Shaping a minibinder against a Sediminitomix flava glyoxalase

The target, a glyoxalase from Sediminitomix flava, as modelled: MLDQRESIRPEIPRAVVRSNMTEAEQFQNKTLRPIAKMQHSLLIAVFQDYLEKKKHVVYHLSEKIFNEYLENTFAKDIAFRSHLKGLIIGHFTMEEYSFYISNNSEINKRITNLLKERLRSSREEFVK

The starting minibinder, 83 residues long: SAVEIIEELPGVNPATQAALADVAMSKIRRTYTSRADLARLRELGLKFRRQIKASGDTSPDAREYLRELNELLVLVAEAQLAN

The two are predicted to dock like this:
Amino acid sequence: MLDQRESIRPEIPRAVVRSNMTEAEQFQNKTLRPIAKMQHSLLIAVFQDYLEKKKHVVYHLSEKIFNEYLENTFAKDIAFRSHLKGLIIGHFTMEEYSFYISNNSEINKRITNLLKERLRSSREEFVK
Amino acid sequence: SAVEIIEELPGVNPATQAALADVAMSKIRRTYTSRADLARLRELGLKFRRQIKASGDTSPDAREYLRELNELLVLVAEAQLAN
């Protein structure tokens, strides 16, 4: 029987899990990608509020410069990064969390990359 | 490139200008910046510093932008000496 946390997650057809993948790759496709998709609209709203509070006007920036801005924001603003990671980690089962703390460095990198990918691909949502 | 980032400054508000100056400095610290690009960054940094000073804008955002421009100019000068 699925944990209730898992039952609300969307299916990701392209995120297949195969036995020849590393454990981290399996975790990304089984756990991280479904949660990131589920949280997508909230991720957008959180970043919109961040930009508004910072008074950052990014929609005029070229895609390249927007991506540089986004990379720098994730690298430098620890509170923002931690807030966004919490939106993903907060949906882990206890088993998933145990795997996470045993693989912190690798999984943190994958979470951060998925968050940035979602925001980067949604550049049109950050009109002011 | 850091030059491309700094070239975007005229099109945005002071809060965004400060953020982009910081992005450019992070890029200079992380990657190689050519002698030509450093000269261009110095030229642009001095130009934009003159412009914000001349604008009379003393808002907190403008002050932060000016601080970032001064830091950028120091970083560029240090990088020029290392080349």

The site on the target combines a loop (Lys55, His56, Val57, His60, Leu61, Ser62) with neighbouring helical residues (Lys54, Lys64, Ile65, Glu68, Tyr69, Asn72, Lys76). The binder meets it mainly through its first two helices and the loop between them. All structures and binding effects here are computed estimates, with no experiment behind them. Each round mutates the current lead, initially the starting design.

Q: Round 1 pairs p.Glu8Lys with p.Lys27Arg. The binder's Glu8 rests against target Ile65, and its Lys27 lies along target Glu68, forming a salt bridge. What happens?

A: The modelled interaction gets weaker, so both are dropped. Lys8 still touches Ile65, and Arg27 keeps the salt bridge but sits near target Lys64. Repulsion there may contribute, though either mutation could be responsible.

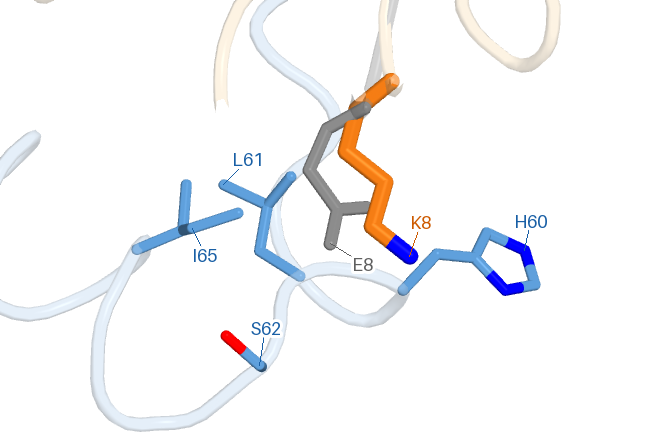
The p.Glu8Lys mutation near target Leu61 and Ile65, with the old side chain gray, the new one orange and target residues blue. Each close-up shows one of several predicted models, with close polar atoms joined by dashes; the text goes by what most predictions agree on, which may be fewer bonds.

Q: Round 2 tries p.Glu8Gln and p.Ala19Gly, where Glu8 contacts target Ile65 and Ala19 contacts target His56. How does the pair fare?

A: It comes out behind in the prediction. Gln8 adds contact with target Leu61, but Gly19 only grazes His56, and binder Ser26 loses its hydrogen bond to target Lys76. Glycine removes a methyl group and tends to loosen helices, a plausible but unisolated cost.

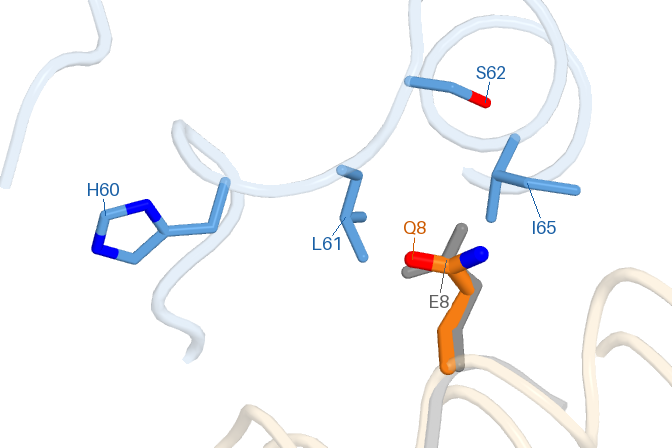
The p.Glu8Gln mutation beside target Leu61, Ser62 and Ile65.

Q: In round 3, p.Gly11Lys replaces a residue at the end of helix 1 that has no steady target contact. Does it matter?

A: Predicted binding is stronger, and this becomes the current lead. Lys11 only brushes target His60, but binder Val12 and Asn13 now meet target Leu61 and Val57, and Glu8 hydrogen-bonds to the target's Ser62 backbone. Binder Thr16 loses its bond to the target's Lys55 backbone. Replacing a flexible glycine may help settle the adjoining loop against the target.

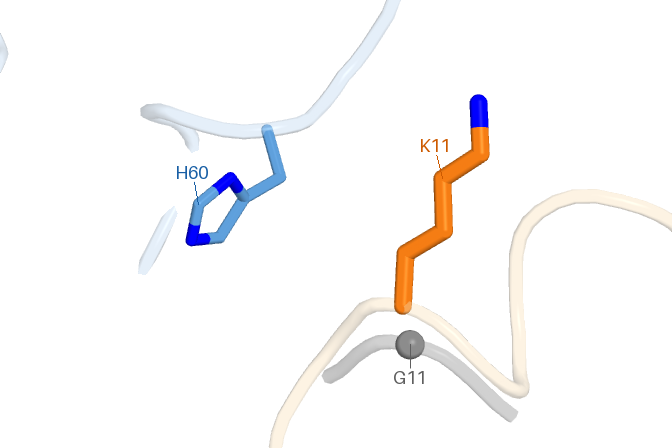
The p.Gly11Lys mutation near target His60.

Q: Round 4 makes p.Thr16Leu. The threonine hydrogen-bonds to the backbone of target Val57. What does leucine do here?

A: The design falls far behind in the prediction, with no reliable bound arrangement. Leucine has no hydroxyl for that bond, and its extra bulk may crowd the target loop.

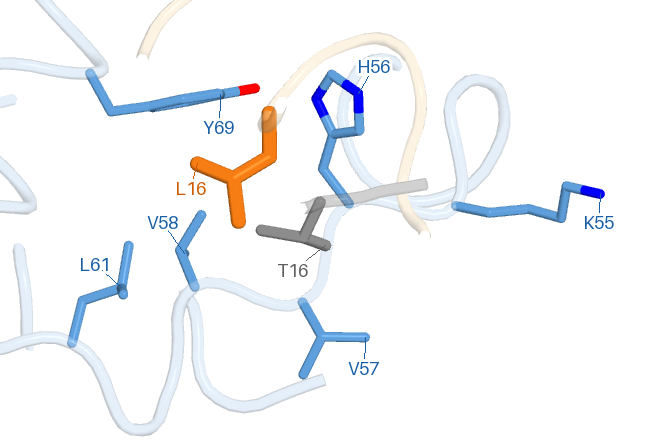
The p.Thr16Leu variant laid onto the earlier design's pose, near target Lys55, His56 and Val57.

Q: Round 5 combines p.Ile5Glu and p.Val23Pro. Ile5 sits against target Ile65 and Glu68, and Val23 against target Glu68 and Asn72. What follows?

A: Predicted binding is much weaker, and the binder cannot be placed with confidence. Glu5 would bring negative charge toward Glu68, while proline tends to disrupt a helix. Either could be enough.

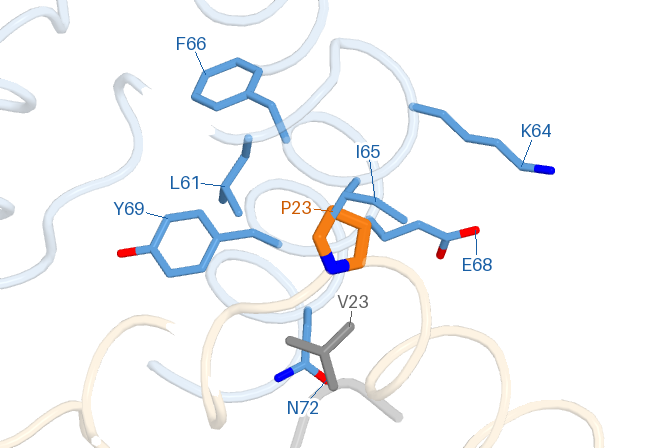
The p.Val23Pro mutation laid onto the earlier design's pose, near target Glu68, Tyr69 and Asn72.

Q: Round 6 tests p.Glu8Asp with p.Lys27Arg. Glu8 touches target Ile65 and bonds to the target's Ser62 backbone; Lys27 pairs with target Glu68. What is the effect?

A: The modelled interaction gets weaker. Arg27 keeps its Glu68 contacts and Asp8 still meets Ile65, but the Ser62 bond disappears, perhaps because aspartate is shorter. The binder's Val12 and Asn13 also lose their packing, and Ile5 leaves Glu68. The two mutations' effects cannot be separated.

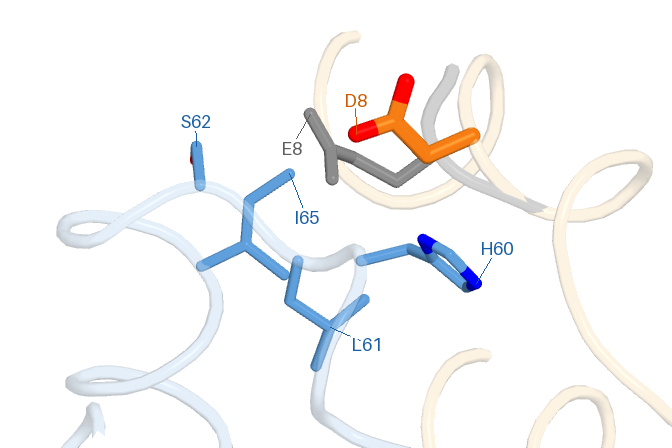
The p.Glu8Asp mutation beside target Ser62 and Ile65.

Q: Round 7 introduces p.Ala15Phe, at an alanine lying against target Lys55. How does an aromatic ring do?

A: Predicted binding is far weaker. Phe15 still touches Lys55, and binder Val23 gains contact with target Tyr69, but the contacts gained in round 3 vanish. The rigid ring may shift how the binder sits on the target loop.

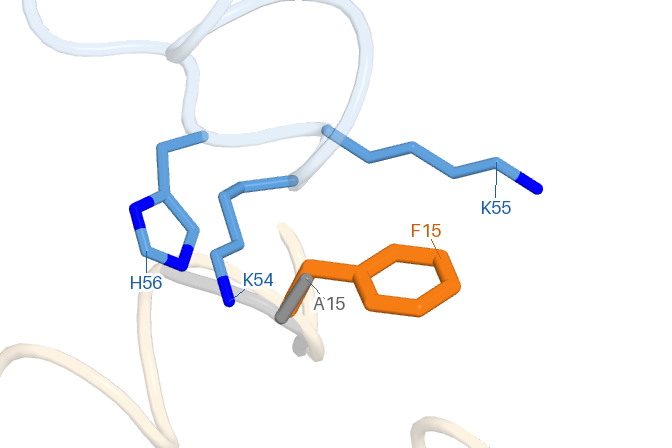
The p.Ala15Phe mutation beside target Lys54, Lys55 and His56.

Q: Round 8 brings p.Glu8Met and p.Ala15Met. Glu8 engages target Ser62 and Ile65, and Ala15 touches target Lys55. Where does this land?

A: About level in the prediction, so the current lead stays. Met8 trades the Ser62 bond for contact with target Leu61, and Met15 stays against Lys55. Binder Thr16 regains its Lys55 backbone bond, while Val12 and Asn13 lose their packing. Position 15 can apparently take a longer, flexible side chain, at least alongside Met8.

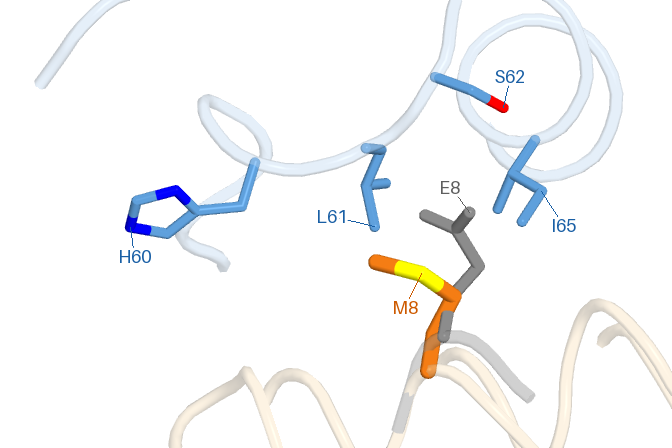
The p.Glu8Met mutation near target Leu61, Ser62 and Ile65.

Q: Round 9 is p.Val23Thr, at the valine resting on target Glu68 and Asn72. What does a hydroxyl change?

A: Predicted binding is essentially unchanged, and the mutation is not kept. Thr23 preserves both contacts and hydrogen-bonds to Asn72, while binder Ala19 reaches target Tyr69. The new bond may only repay the cost of taking the hydroxyl out of water.

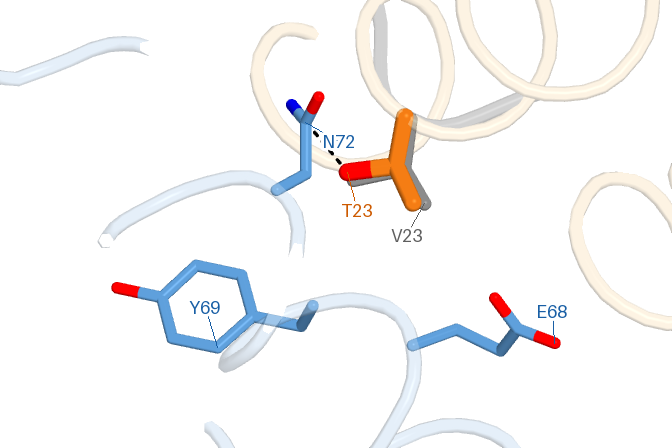
The p.Val23Thr mutation beside target Glu68, Tyr69 and Asn72.

Q: Round 10 joins p.Ala15Glu to p.Thr16Trp. Ala15 touches target Lys55, and Thr16 bonds to the target's Val57 backbone. What results?

A: The modelled interaction gets much weaker, with no dependable placement of the binder. Like leucine in round 4, tryptophan replaces a small hydroxyl-bearing side chain with a bulky one. That makes it the likelier cause, though Glu15 is not tested alone.

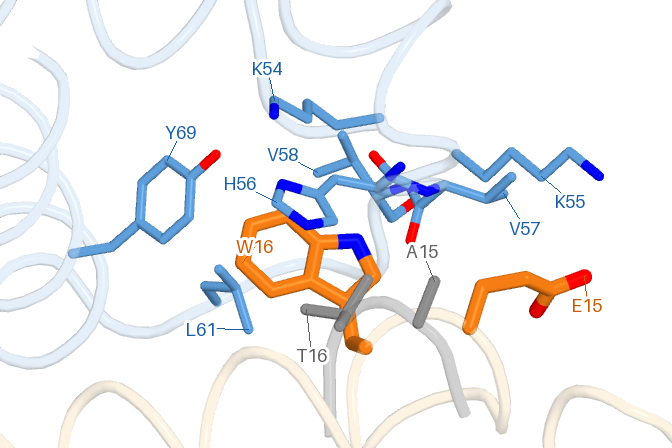
The p.Thr16Trp and p.Ala15Glu mutations near target Lys55, His56 and Val57.

Q: Round 11 makes p.Arg42Lys in helix 3, where the arginine has no lasting target contact. Does the prediction move?

A: Hardly, and the current lead stands. Lys42 also stays clear of the target and carries the same charge, which probably explains the tie.

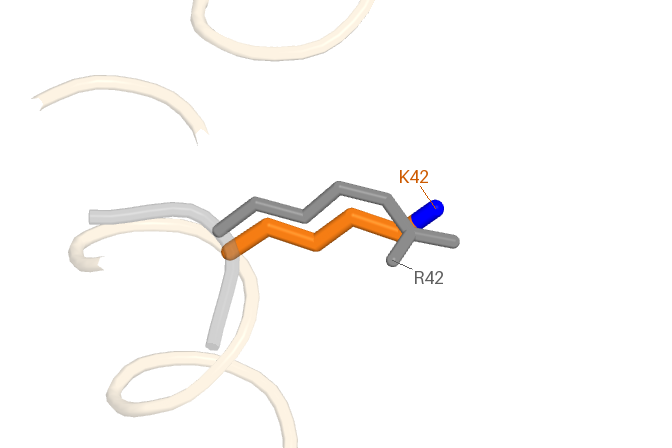
The p.Arg42Lys mutation, with no target residue close enough to draw.

Q: Round 12 tries p.Asp61Tyr in helix 4, where the binder's aspartate forms a salt bridge with target Lys55. How does tyrosine compare?

A: It comes out behind in the prediction. Tyr61 lies against Lys55 but cannot pair with its charge, suggesting that the salt bridge is worth more than the packing.

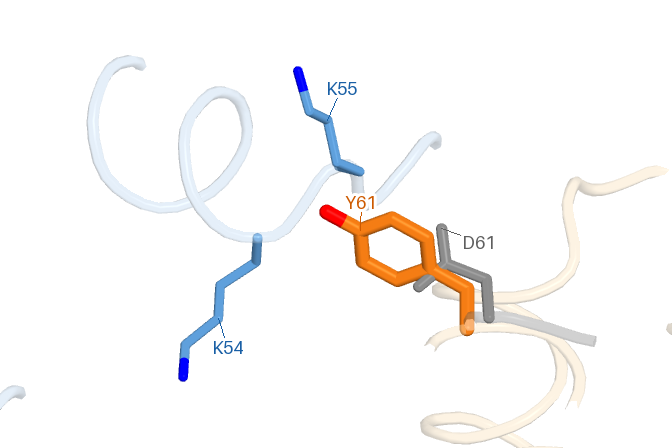
The p.Asp61Tyr mutation beside target Lys54 and Lys55.

Q: Round 13 makes p.Lys27Glu, at the lysine that lies along target Glu68 and pairs with its charge. What is the outcome?

A: Predicted binding is much weaker. Glu27 now faces a like charge, and the binder's Ile5, Glu8 and Val12 lose contacts with target Glu68, Ser62 and Leu61, respectively. Turning attraction into repulsion probably unsettles the wider interface.

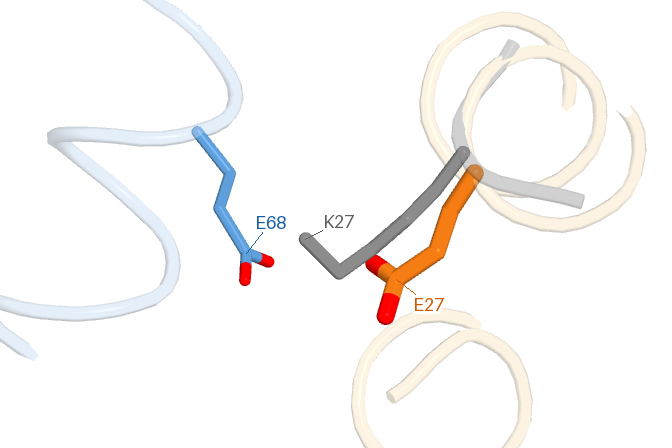
The p.Lys27Glu mutation next to target Glu68.

Q: Round 14 couples p.Ile5Met with p.Glu8Gln. Ile5 touches target Ile65 and Glu68, while Glu8 engages target Ser62 and Ile65. How do they fare?

A: The modelled interaction gets weaker. Met5 keeps both contacts and Gln8 adds target Leu61, but the Ser62 bond and the packing of binder Val12 and Asn13 are lost. Similar losses accompany the tie in round 8, so the contacts do not fully explain this result.

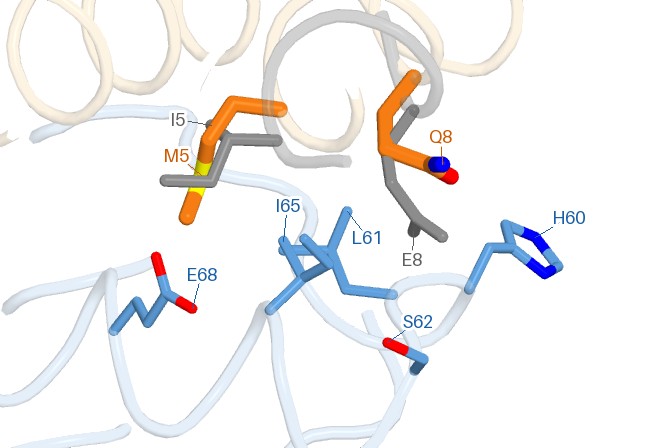
The p.Glu8Gln and p.Ile5Met mutations near target Leu61, Ile65 and Glu68.

Q: Round 15 combines p.Val23Thr and p.Lys53Glu. Val23 rests on target Glu68 and Asn72; Lys53, in helix 3, has no steady target contact. What happens?

A: The pair comes out ahead in the prediction, and both enter the current lead. Thr23 again bonds to Asn72 and binder Ala19 meets target Tyr69, although Glu8 loses its Ser62 bond. Since p.Val23Thr alone is neutral, Glu53 appears to matter, by itself or in combination. It makes no steady contact, so a longer-range attraction to this lysine-rich site is only a guess.

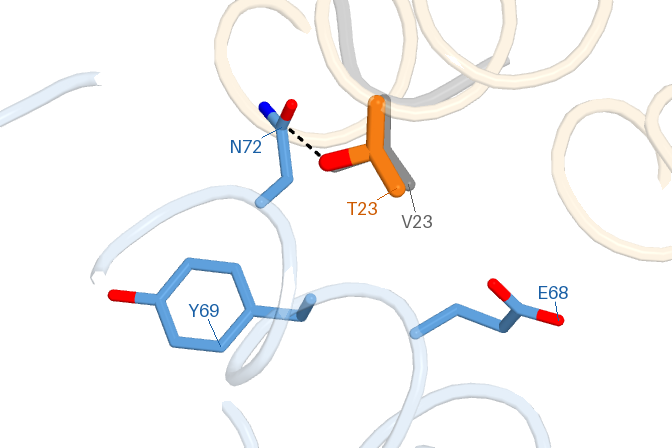
The p.Val23Thr mutation among target Glu68, Tyr69 and Asn72.

Q: Round 16 tests p.Ile5Ala with p.Asp61Tyr. Ile5 now rests on target Glu68, and Asp61 pairs with target Lys55. What is the effect?

A: Predicted binding is weaker, and neither is kept. Ala5 only skims target Ile65, and Tyr61 again swaps the salt bridge for packing. New contacts from binder Ser1 and Glu4 to target Glu68 and Lys64 apparently do not compensate. Round 12 implicates Tyr61; the share of Ala5 is unclear.

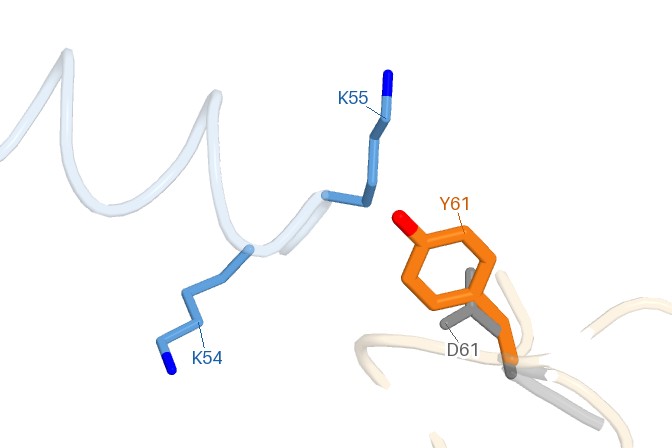
The p.Asp61Tyr mutation near target Lys54 and Lys55.

The best design overall comes from round 15 and carries p.Gly11Lys, p.Val23Thr and p.Lys53Glu. Its predicted binding is much stronger than the start's, with a confidently modelled interface.

Its sequence: SAVEIIEELPKVNPATQAALADTAMSKIRRTYTSRADLARLRELGLKFRRQIEASGDTSPDAREYLRELNELLVLVAEAQLAN

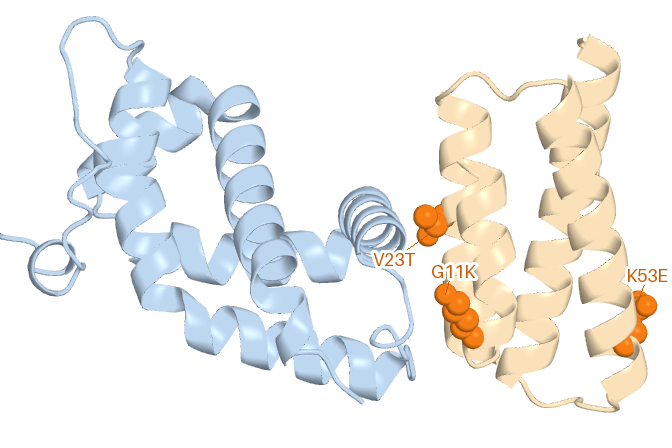
The whole final complex, with the target pale blue, the binder pale orange and side chains that differ from the start as orange spheres.

For this target, the predictions favor a small hydrogen-bonding residue at binder position 16 for the target's Val57 backbone, a positive charge at 27 for Glu68, and a negative one at 61 for Lys55. They prefer lysine to glycine at 11, and threonine at 23, bonding to Asn72, when accompanied by glutamate at 53. No tested combination improves on Ile5, Glu8, Ala15 or Ala19. Binder Glu4 pairs with target Lys64, Val12 and Leu20 cover Leu61, Asn13 bonds to the Lys55 backbone, and Asp22 and Ser26 engage Asn72 and Lys76, though none of these is varied.

The predictions argue against bulk at binder position 16, phenylalanine at 15, an acid at 27 and losing the charge at 61. On the weaker evidence of paired mutations, they also discourage an acid at 5, and glycine at 19 or proline at 23 within the main binding helix.